# A nanobody against a Bacteroides KilA-N domain protein

How do you get hold of a surface made of exposed strands, scattered hydrophobic side chains and a polar rim? Backbone groups need hydrogen-bond partners, nonpolar patches need covering, and one set of loops has to do both. That was the problem posed by this site on a KilA-N domain protein from Bacteroides.

The target sequence: MAELRILDFNGTQVSFVVGGRTVLVCVSELSKSLTKAQQPSRWLATKQAKELIRQISQMKRIQVESLVNVRHGGVINGTWMYAEVAVAYAKWLSPEIGKNCSEGIKEVIGVKTSK

The starting nanobody: QVKLEESGGGSVQAGGSLRLSCAASGHTLRILDMGWFRQVPGKEREGVARIRTSDGSTWYADSVRDRFTISQDNAKNTVYLQMNSLKLEDTAIYYCTLRIRFPFPPPLDVEVWGQGTQVTVSS

Folding the sequences together gives this model.
Amino acid sequence: MAELRILDFNGTQVSFVVGGRTVLVCVSELSKSLTKAQQPSRWLATKQAKELIRQISQMKRIQVESLVNVRHGGVINGTWMYAEVAVAYAKWLSPEIGKNCSEGIKEVIGVKTSK
Amino acid sequence: QVKLEESGGGSVQAGGSLRLSCAASGHTLRILDMGWFRQVPGKEREGVARIRTSDGSTWYADSVRDRFTISQDNAKNTVYLQMNSLKLEDTAIYYCTLRIRFPFPPPLDVEVWGQGTQVTVSS
């Protein structure tokens, strides 16, 4: 069973879905106030991102659709990324955003009685 | 973003009643069920009541059966807990919860929790 957690990074609220050791991050919420060039779709279009995602998919035996999911319409609108992919995107944005994303992931995983 | 807003908590004498409300923020949620947990400090959370949105079927913990009634207003994405014949043992923080189906491959059932509302029953 997974749980939705929302964390605040200096006024920016970011949604996390946590199930066991699996974490999904709504990375479009990380980039909401950033430029068009910084949006997840721009990073996903790069050869570096595509190769990283393929490598993670093969190493973890996780289909790409489970690593990156883009939603239009409904409450869960946005780009959702598996934790390792989300951290790579966040670091591409800046060292600070990368650190915040990594810390958020550790926080949501570290709760022993999360439920 | 999915958020839960709880209301209706407070203090009441034993034998009294309270009605809790919980509204889910969202435009197009696929909510599977909604319900309530409670927690007494120093104890684990316990399920209180749940309602399945599709057919209105309900579940109650034995400790509240026949005293508490859960109901829903699907038009407002709201669940209610009518608590009658309150006992000292019902004193707890009451958390609204819901489960939604994330349409990821594979689909995930995701639980969302409110911040909780205090219910205090005094003699």

Numbering ran sequentially along each chain, without an antibody scheme. Structures and outcomes were computed rather than measured, each effect coming from a comparison of scored model interfaces.

At the start, the binder's CDR3 did most of the touching. Its residues 109 to 112 ran alongside the target's N-terminal strand, while its tip, residues 102 to 105, reached across the target's V17, L24, I76 and W80. CDR1 met the target's V75. Every variant was built on the best design so far, the incumbent, and judged against it.

## The base and tip of CDR3

Let's begin with R99I, which left predicted affinity about where it was. The binder's arginine had packed against the target's M1, and isoleucine did likewise. That contact apparently needed no positive charge. The starting design remained the incumbent.

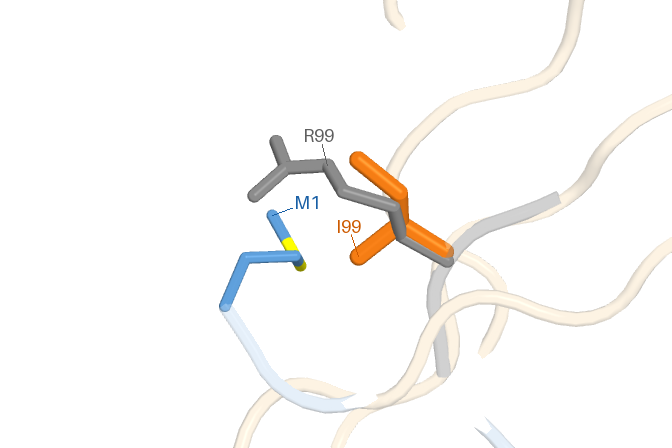
R99I beside target M1, with the old side chain gray, the new one orange and target residues blue. These views use one predicted model apiece and draw its polar contacts as dashes; the discussion ignores those that don't recur across predictions.

P103Y was neither superior nor inferior by the score. Proline had rested on the target's R71 and I76, whereas tyrosine made a backbone hydrogen bond to R71. The binder's I100 picked up I76, and its F104 reached the target's S66. These exchanges seemed to balance, and proline stayed.

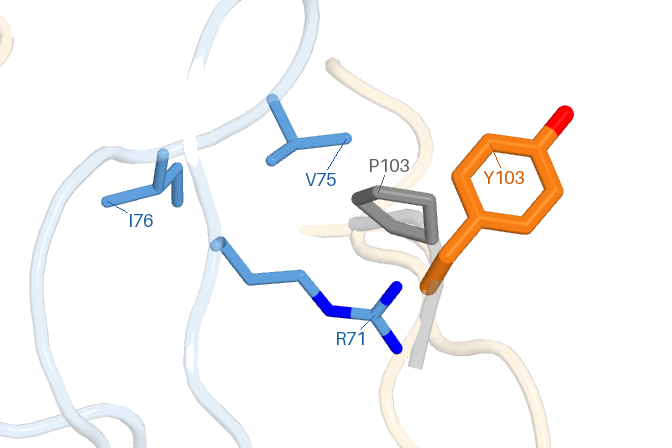
P103Y with target R71, V75 and I76.

With P106D, computed binding went down. Proline had only grazed the target's S66, and aspartate found no steady partner. Next door, the binder's P105 lost its packing on target E65 and its hydrogen bond to S66, though T28 and F104 gained contacts. Perhaps the proline ring had been holding the loop in shape.

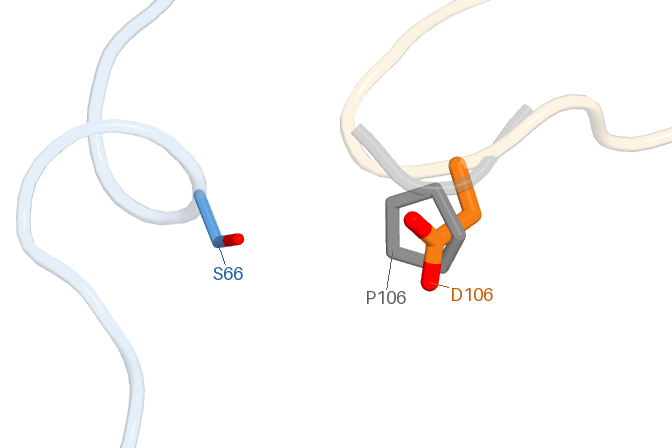
P106D near target S66.

F104Q was expected to reduce affinity. Phenylalanine had packed against the target's L24, N69 and W80, while glutamine merely brushed L24, S66, N69 and R71. The binder's F102 gained a contact with L24, but a flexible amide was probably a poor replacement for a flat, nonpolar ring.

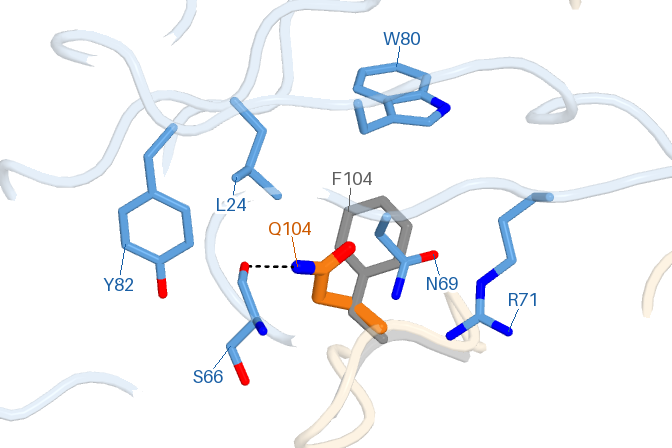
F104Q among target L24, S66, N69, R71, W80 and Y82.

## Across the hydrophobic face

For G26N/F102T, predicted affinity fell sharply, and the model could no longer place the binder reliably. G26, in CDR1, had no steady contact, whereas F102 had covered the target's V17, I76 and W80. Shrinking that ring to a small polar group was the likelier cause, although the two substitutions were not separated.

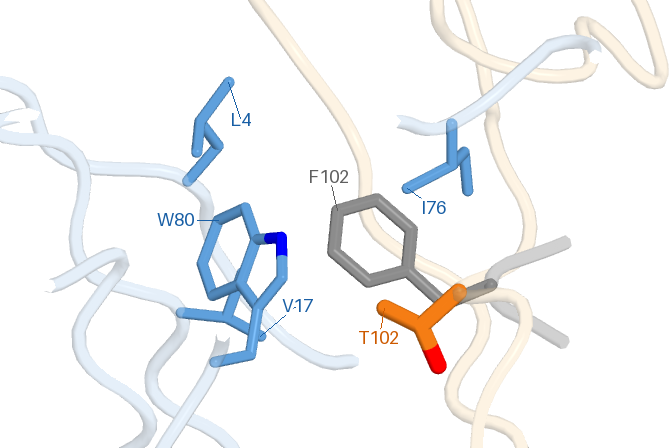
F102T with target L4, V17, I76 and W80.

F102W/V110Y was far inferior by the score, again without a trustworthy complex. The binder's V110 had nestled against the target's A2, E3, L4 and V17, and it shared V17 with F102. Enlarging both may have crowded the patch, but either might have been enough.

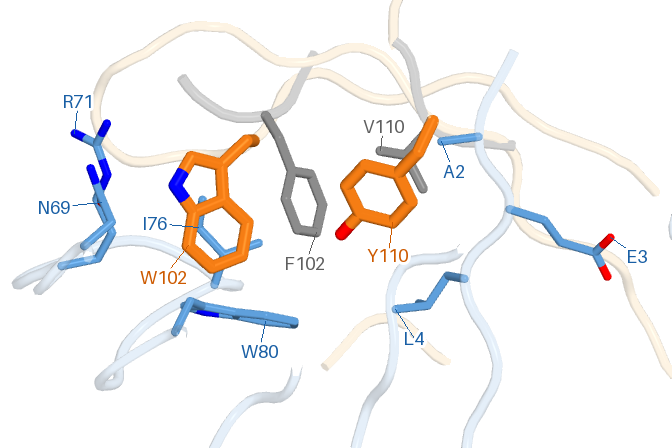
F102W/V110Y laid onto the earlier design's pose, with target A2, E3, L4, N69, R71, I76 and W80.

Computed binding also dropped steeply with L29M/R99G, and the binding mode became uncertain. Leucine had packed on the target's V75, and arginine on M1. Isoleucine had already served at binder position 99, but glycine offered no side chain and could have loosened the base of CDR3. Methionine's share remained unknown.

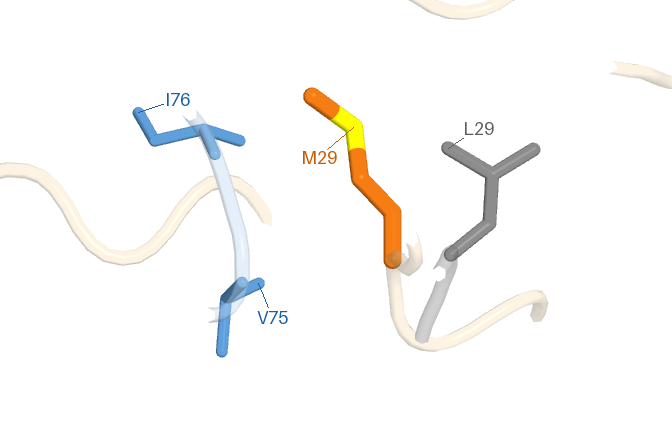
L29M beside target V75 and I76.

P103Y/V110L was expected to reduce affinity greatly, and it gave no dependable structure. Since P103Y alone had been neutral, suspicion fell on V110L, or on the combination. Leucine is longer than valine and branches farther out, which may have fitted badly against the target's N-terminal strand. The starting design was still the incumbent.

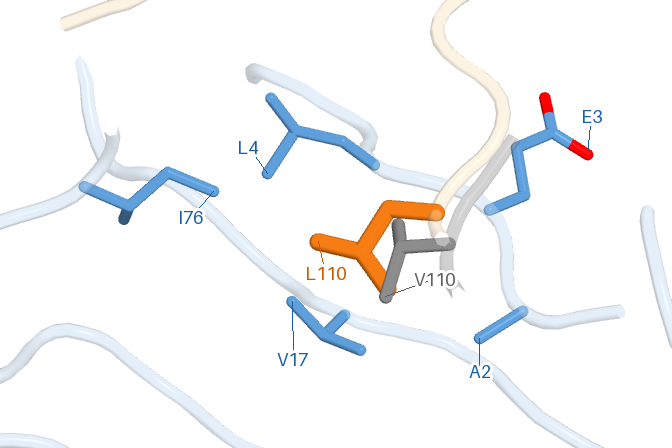
V110L with target A2, E3, L4, V17 and I76.

## The helix edge and the neighbouring loops

Now take P105K, where predicted affinity rose sharply. Proline had packed on the target's E65 and made a backbone hydrogen bond to S66. With lysine, the backbone bonded to both S66 and N69, although the E65 packing dropped away and the binder's F102 lost touch with target W80.

Why might that help? Proline has no backbone NH to donate, so replacing it plausibly let the loop engage this polar edge more fully. A positive charge near E65 could also have contributed, but no salt bridge appeared. This variant became the incumbent.

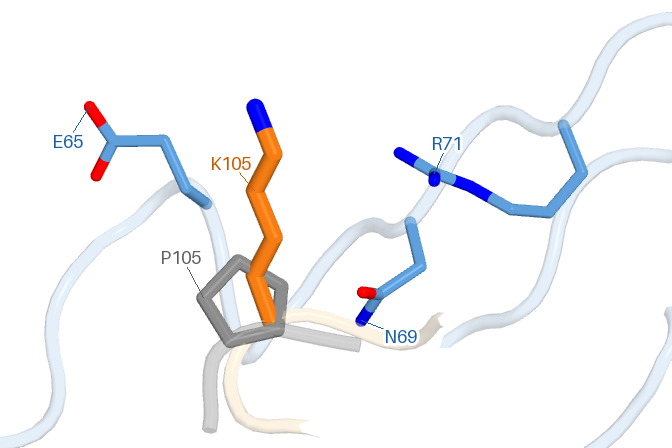
P105K with target E65, N69 and R71.

T28S/L29G made little difference to computed binding. Threonine had skimmed the target's V75, while serine packed on G74 and hydrogen-bonded to its backbone. Glycine gave up most of leucine's contact with V75, and the binder's V2 lost V75 as well. A polar gain may have offset a nonpolar loss, and neither substitution was kept.

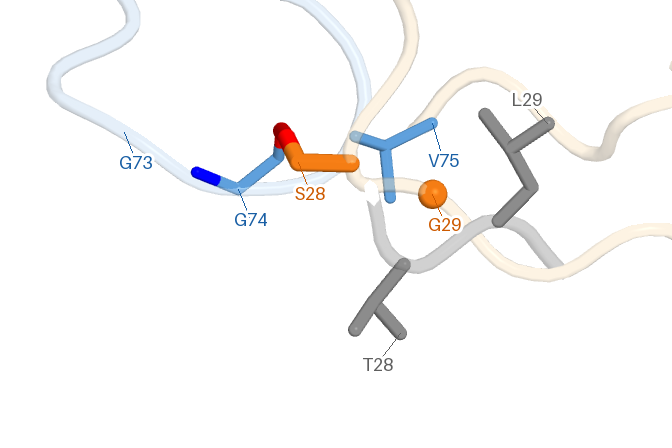
T28S/L29G beside target G73, G74 and V75.

D33S/R99I was superior by the score. Neither aspartate nor serine at binder position 33 steadily touched the target, and position 99 still packed on M1, so the contacts did not explain the gain. R99I alone had been neutral on the starting design, which hinted at an indirect effect of D33S or of removing both charges. Both substitutions entered the incumbent.

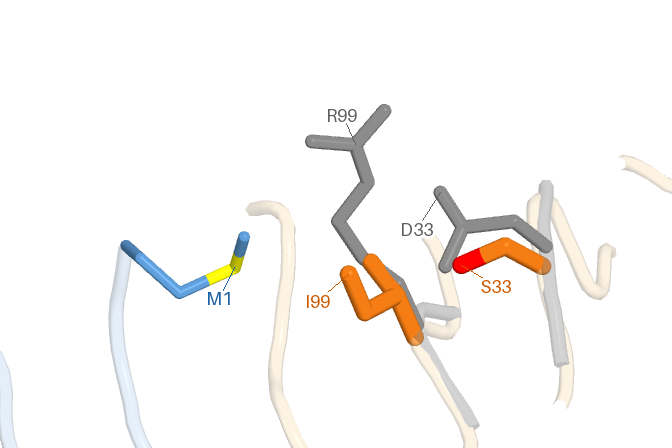
D33S/R99I with target M1.

## CDR3 against the target's strands

F104Y sent predicted affinity a long way down. In this incumbent, phenylalanine packed on the target's V17, L24, N69, I76 and W80. Tyrosine hydrogen-bonded to the backbone of S66 but lost V17 and I76. The binder's F102 regained W80, while its P103 lost I76 and its Q1 stopped packing on target E29. Accommodating the hydroxyl probably shifted the ring. Together with glutamine, this suggested a site that preferred a wholly nonpolar side chain.

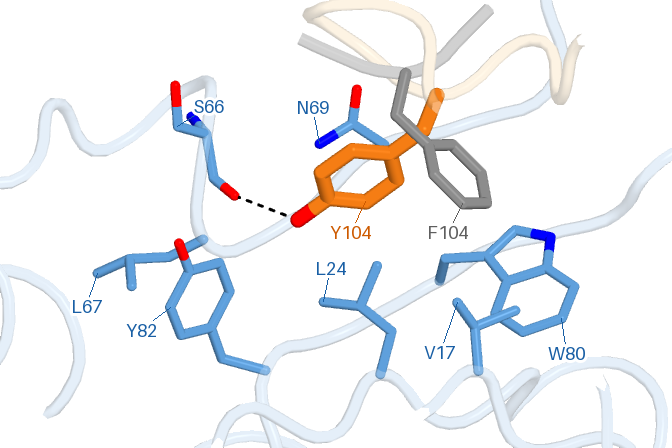
F104Y among target V17, L24, S66, L67, N69, W80 and Y82.

P106N/V110W was far inferior by the score, and no convincing arrangement emerged. It removed a proline that lay lightly against the target's S66 and put the largest side chain where valine had fitted beside the N-terminal strand. Both positions had featured in earlier losses, so neither could be singled out.

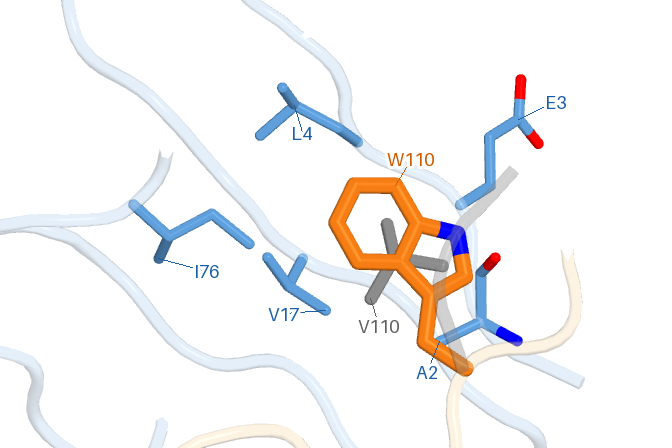
V110W with target A2, E3, L4, V17 and I76.

On its own, V110T was expected to reduce affinity severely, and it too left the binder's position unresolved. Threonine has nearly valine's shape, with a hydroxyl replacing one methyl. Burying that hydroxyl against the target's L4 and V17 was presumably costly. With the larger replacements, this pointed to a need for both compactness and hydrophobicity.

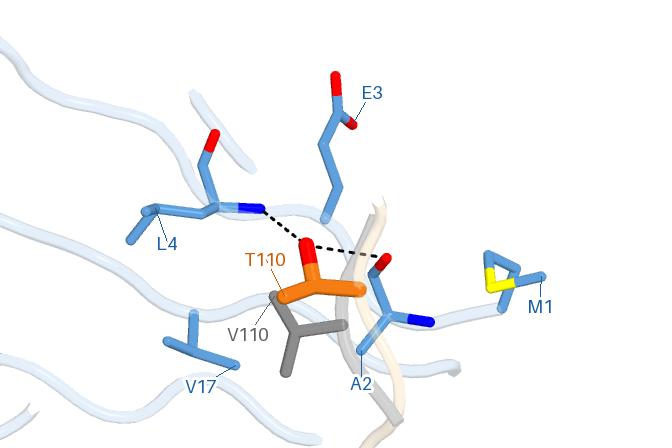
V110T with target M1, A2, E3, L4 and V17.

Computed binding plunged with F104G/K105P, for which the model settled on no reliable complex. Glycine removed the ring covering the target's L24 and W80, and proline reversed the substitution that had added the hydrogen bond to N69. Both probably mattered, though the starting design had docked with that proline. The incumbent stood.

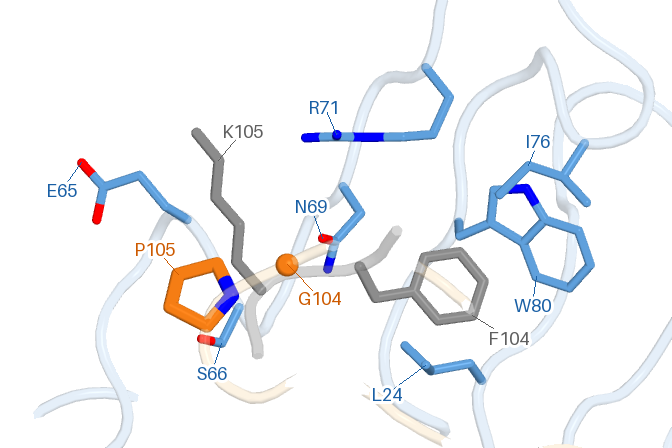
F104G/K105P laid onto the earlier design's pose, with target L24, E65, S66, N69, R71, I76 and W80.

## CDR1 and the target's G74–I76 loop

G26V left computed binding essentially level. Glycine had made no steady contact, and valine only just reached the target's V75. There seemed to be room for a side chain but little for it to bury, and glycine was retained.

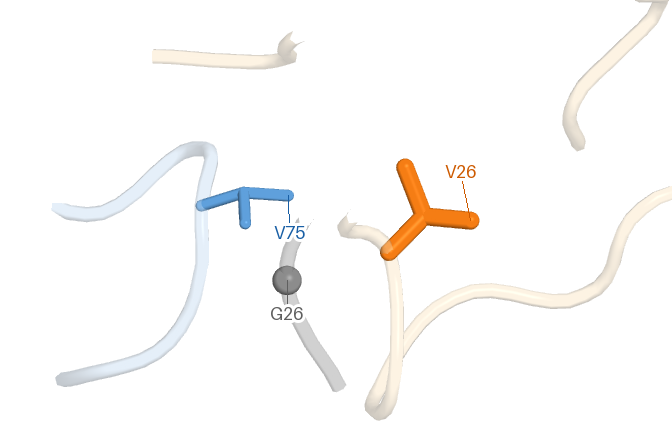
G26V near target V75, with the old binder laid onto the new pose.

With T28G, predicted affinity rose. Threonine and glycine both made only glancing contact with the target's G74, and the binder's F104 even lost its packing on I76. Glycine may have let CDR1 adopt a more comfortable backbone shape, but the contacts offered no explanation. This variant took over as the incumbent.

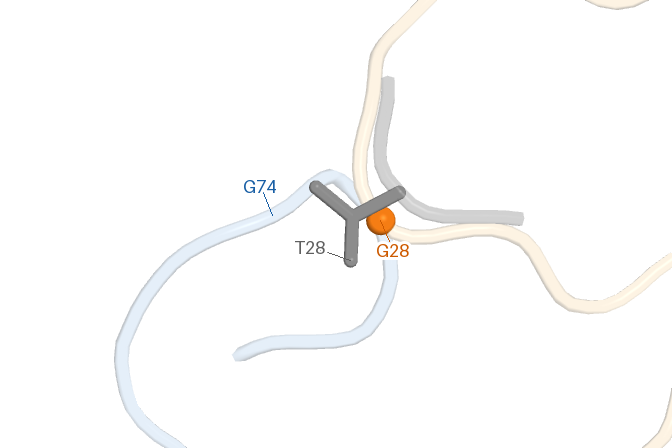
T28G beside target G74.

H27R/L29F was expected to reduce affinity substantially. Arginine preserved histidine's backbone-to-backbone hydrogen bond with the target's V75. Leucine had packed on V75 and I76, whereas phenylalanine reached only V75. Since glycine at position 29 had been tolerated alongside T28S, the ring's bulk or the new arginine seemed a likelier cause than lost packing alone. Neither was kept.

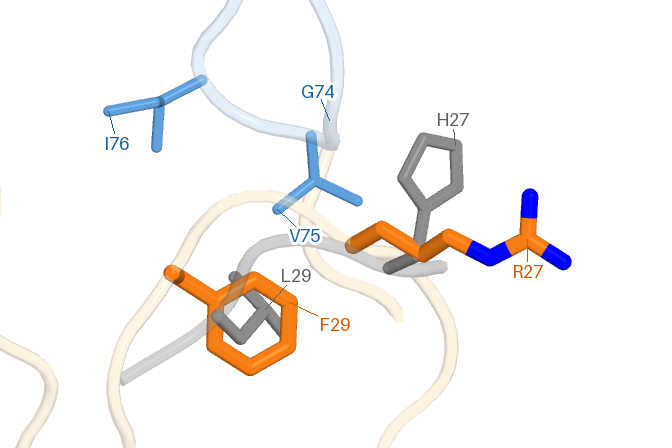
H27R/L29F with target G74, V75 and I76.

## The whole interface

The best design overall carried T28G/D33S/R99I/P105K. It was far superior to the start by the score, and its interface was predicted with confidence.

Its sequence: QVKLEESGGGSVQAGGSLRLSCAASGHGLRILSMGWFRQVPGKEREGVARIRTSDGSTWYADSVRDRFTISQDNAKNTVYLQMNSLKLEDTAIYYCTLIIRFPFKPPLDVEVWGQGTQVTVSS

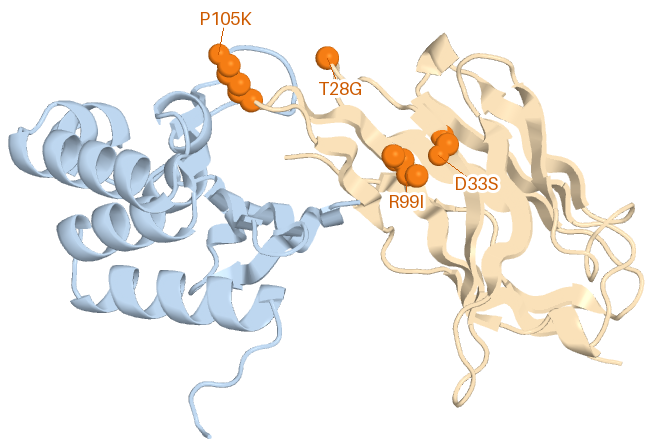
The final complex, with the target pale blue, the binder pale orange and the side chains that differ from the start as orange spheres.

So what did this target want? The predictions favored backbone pairing backed by closely fitted nonpolar side chains. The binder's D109 and E111 paired with the target's N-terminal strand, and between them position 110 called for the small, hydrophobic valine. Position 104 favored phenylalanine against the target's L24, N69 and W80. F102 covered target V17 and I76, though its replacements were only tested in pairs.

At the polar edge, the predictions favored lysine over proline at 105, with its backbone bonded to target S66 and N69, and proline over aspartate at 106. In CDR1 they favored glycine at 28, between the H27 backbone bond to target V75 and the L29 packing on V75 and I76. Serine at 33 and isoleucine at 99 helped as a pair, while positions 26 and 103 each tolerated a substitution.

Above all, the predictions argued against polar groups at 104 or 110 and, less directly, against extra bulk at 110 or resizing F102. At those closely packed positions, even one hydroxyl could cost a great deal of predicted affinity.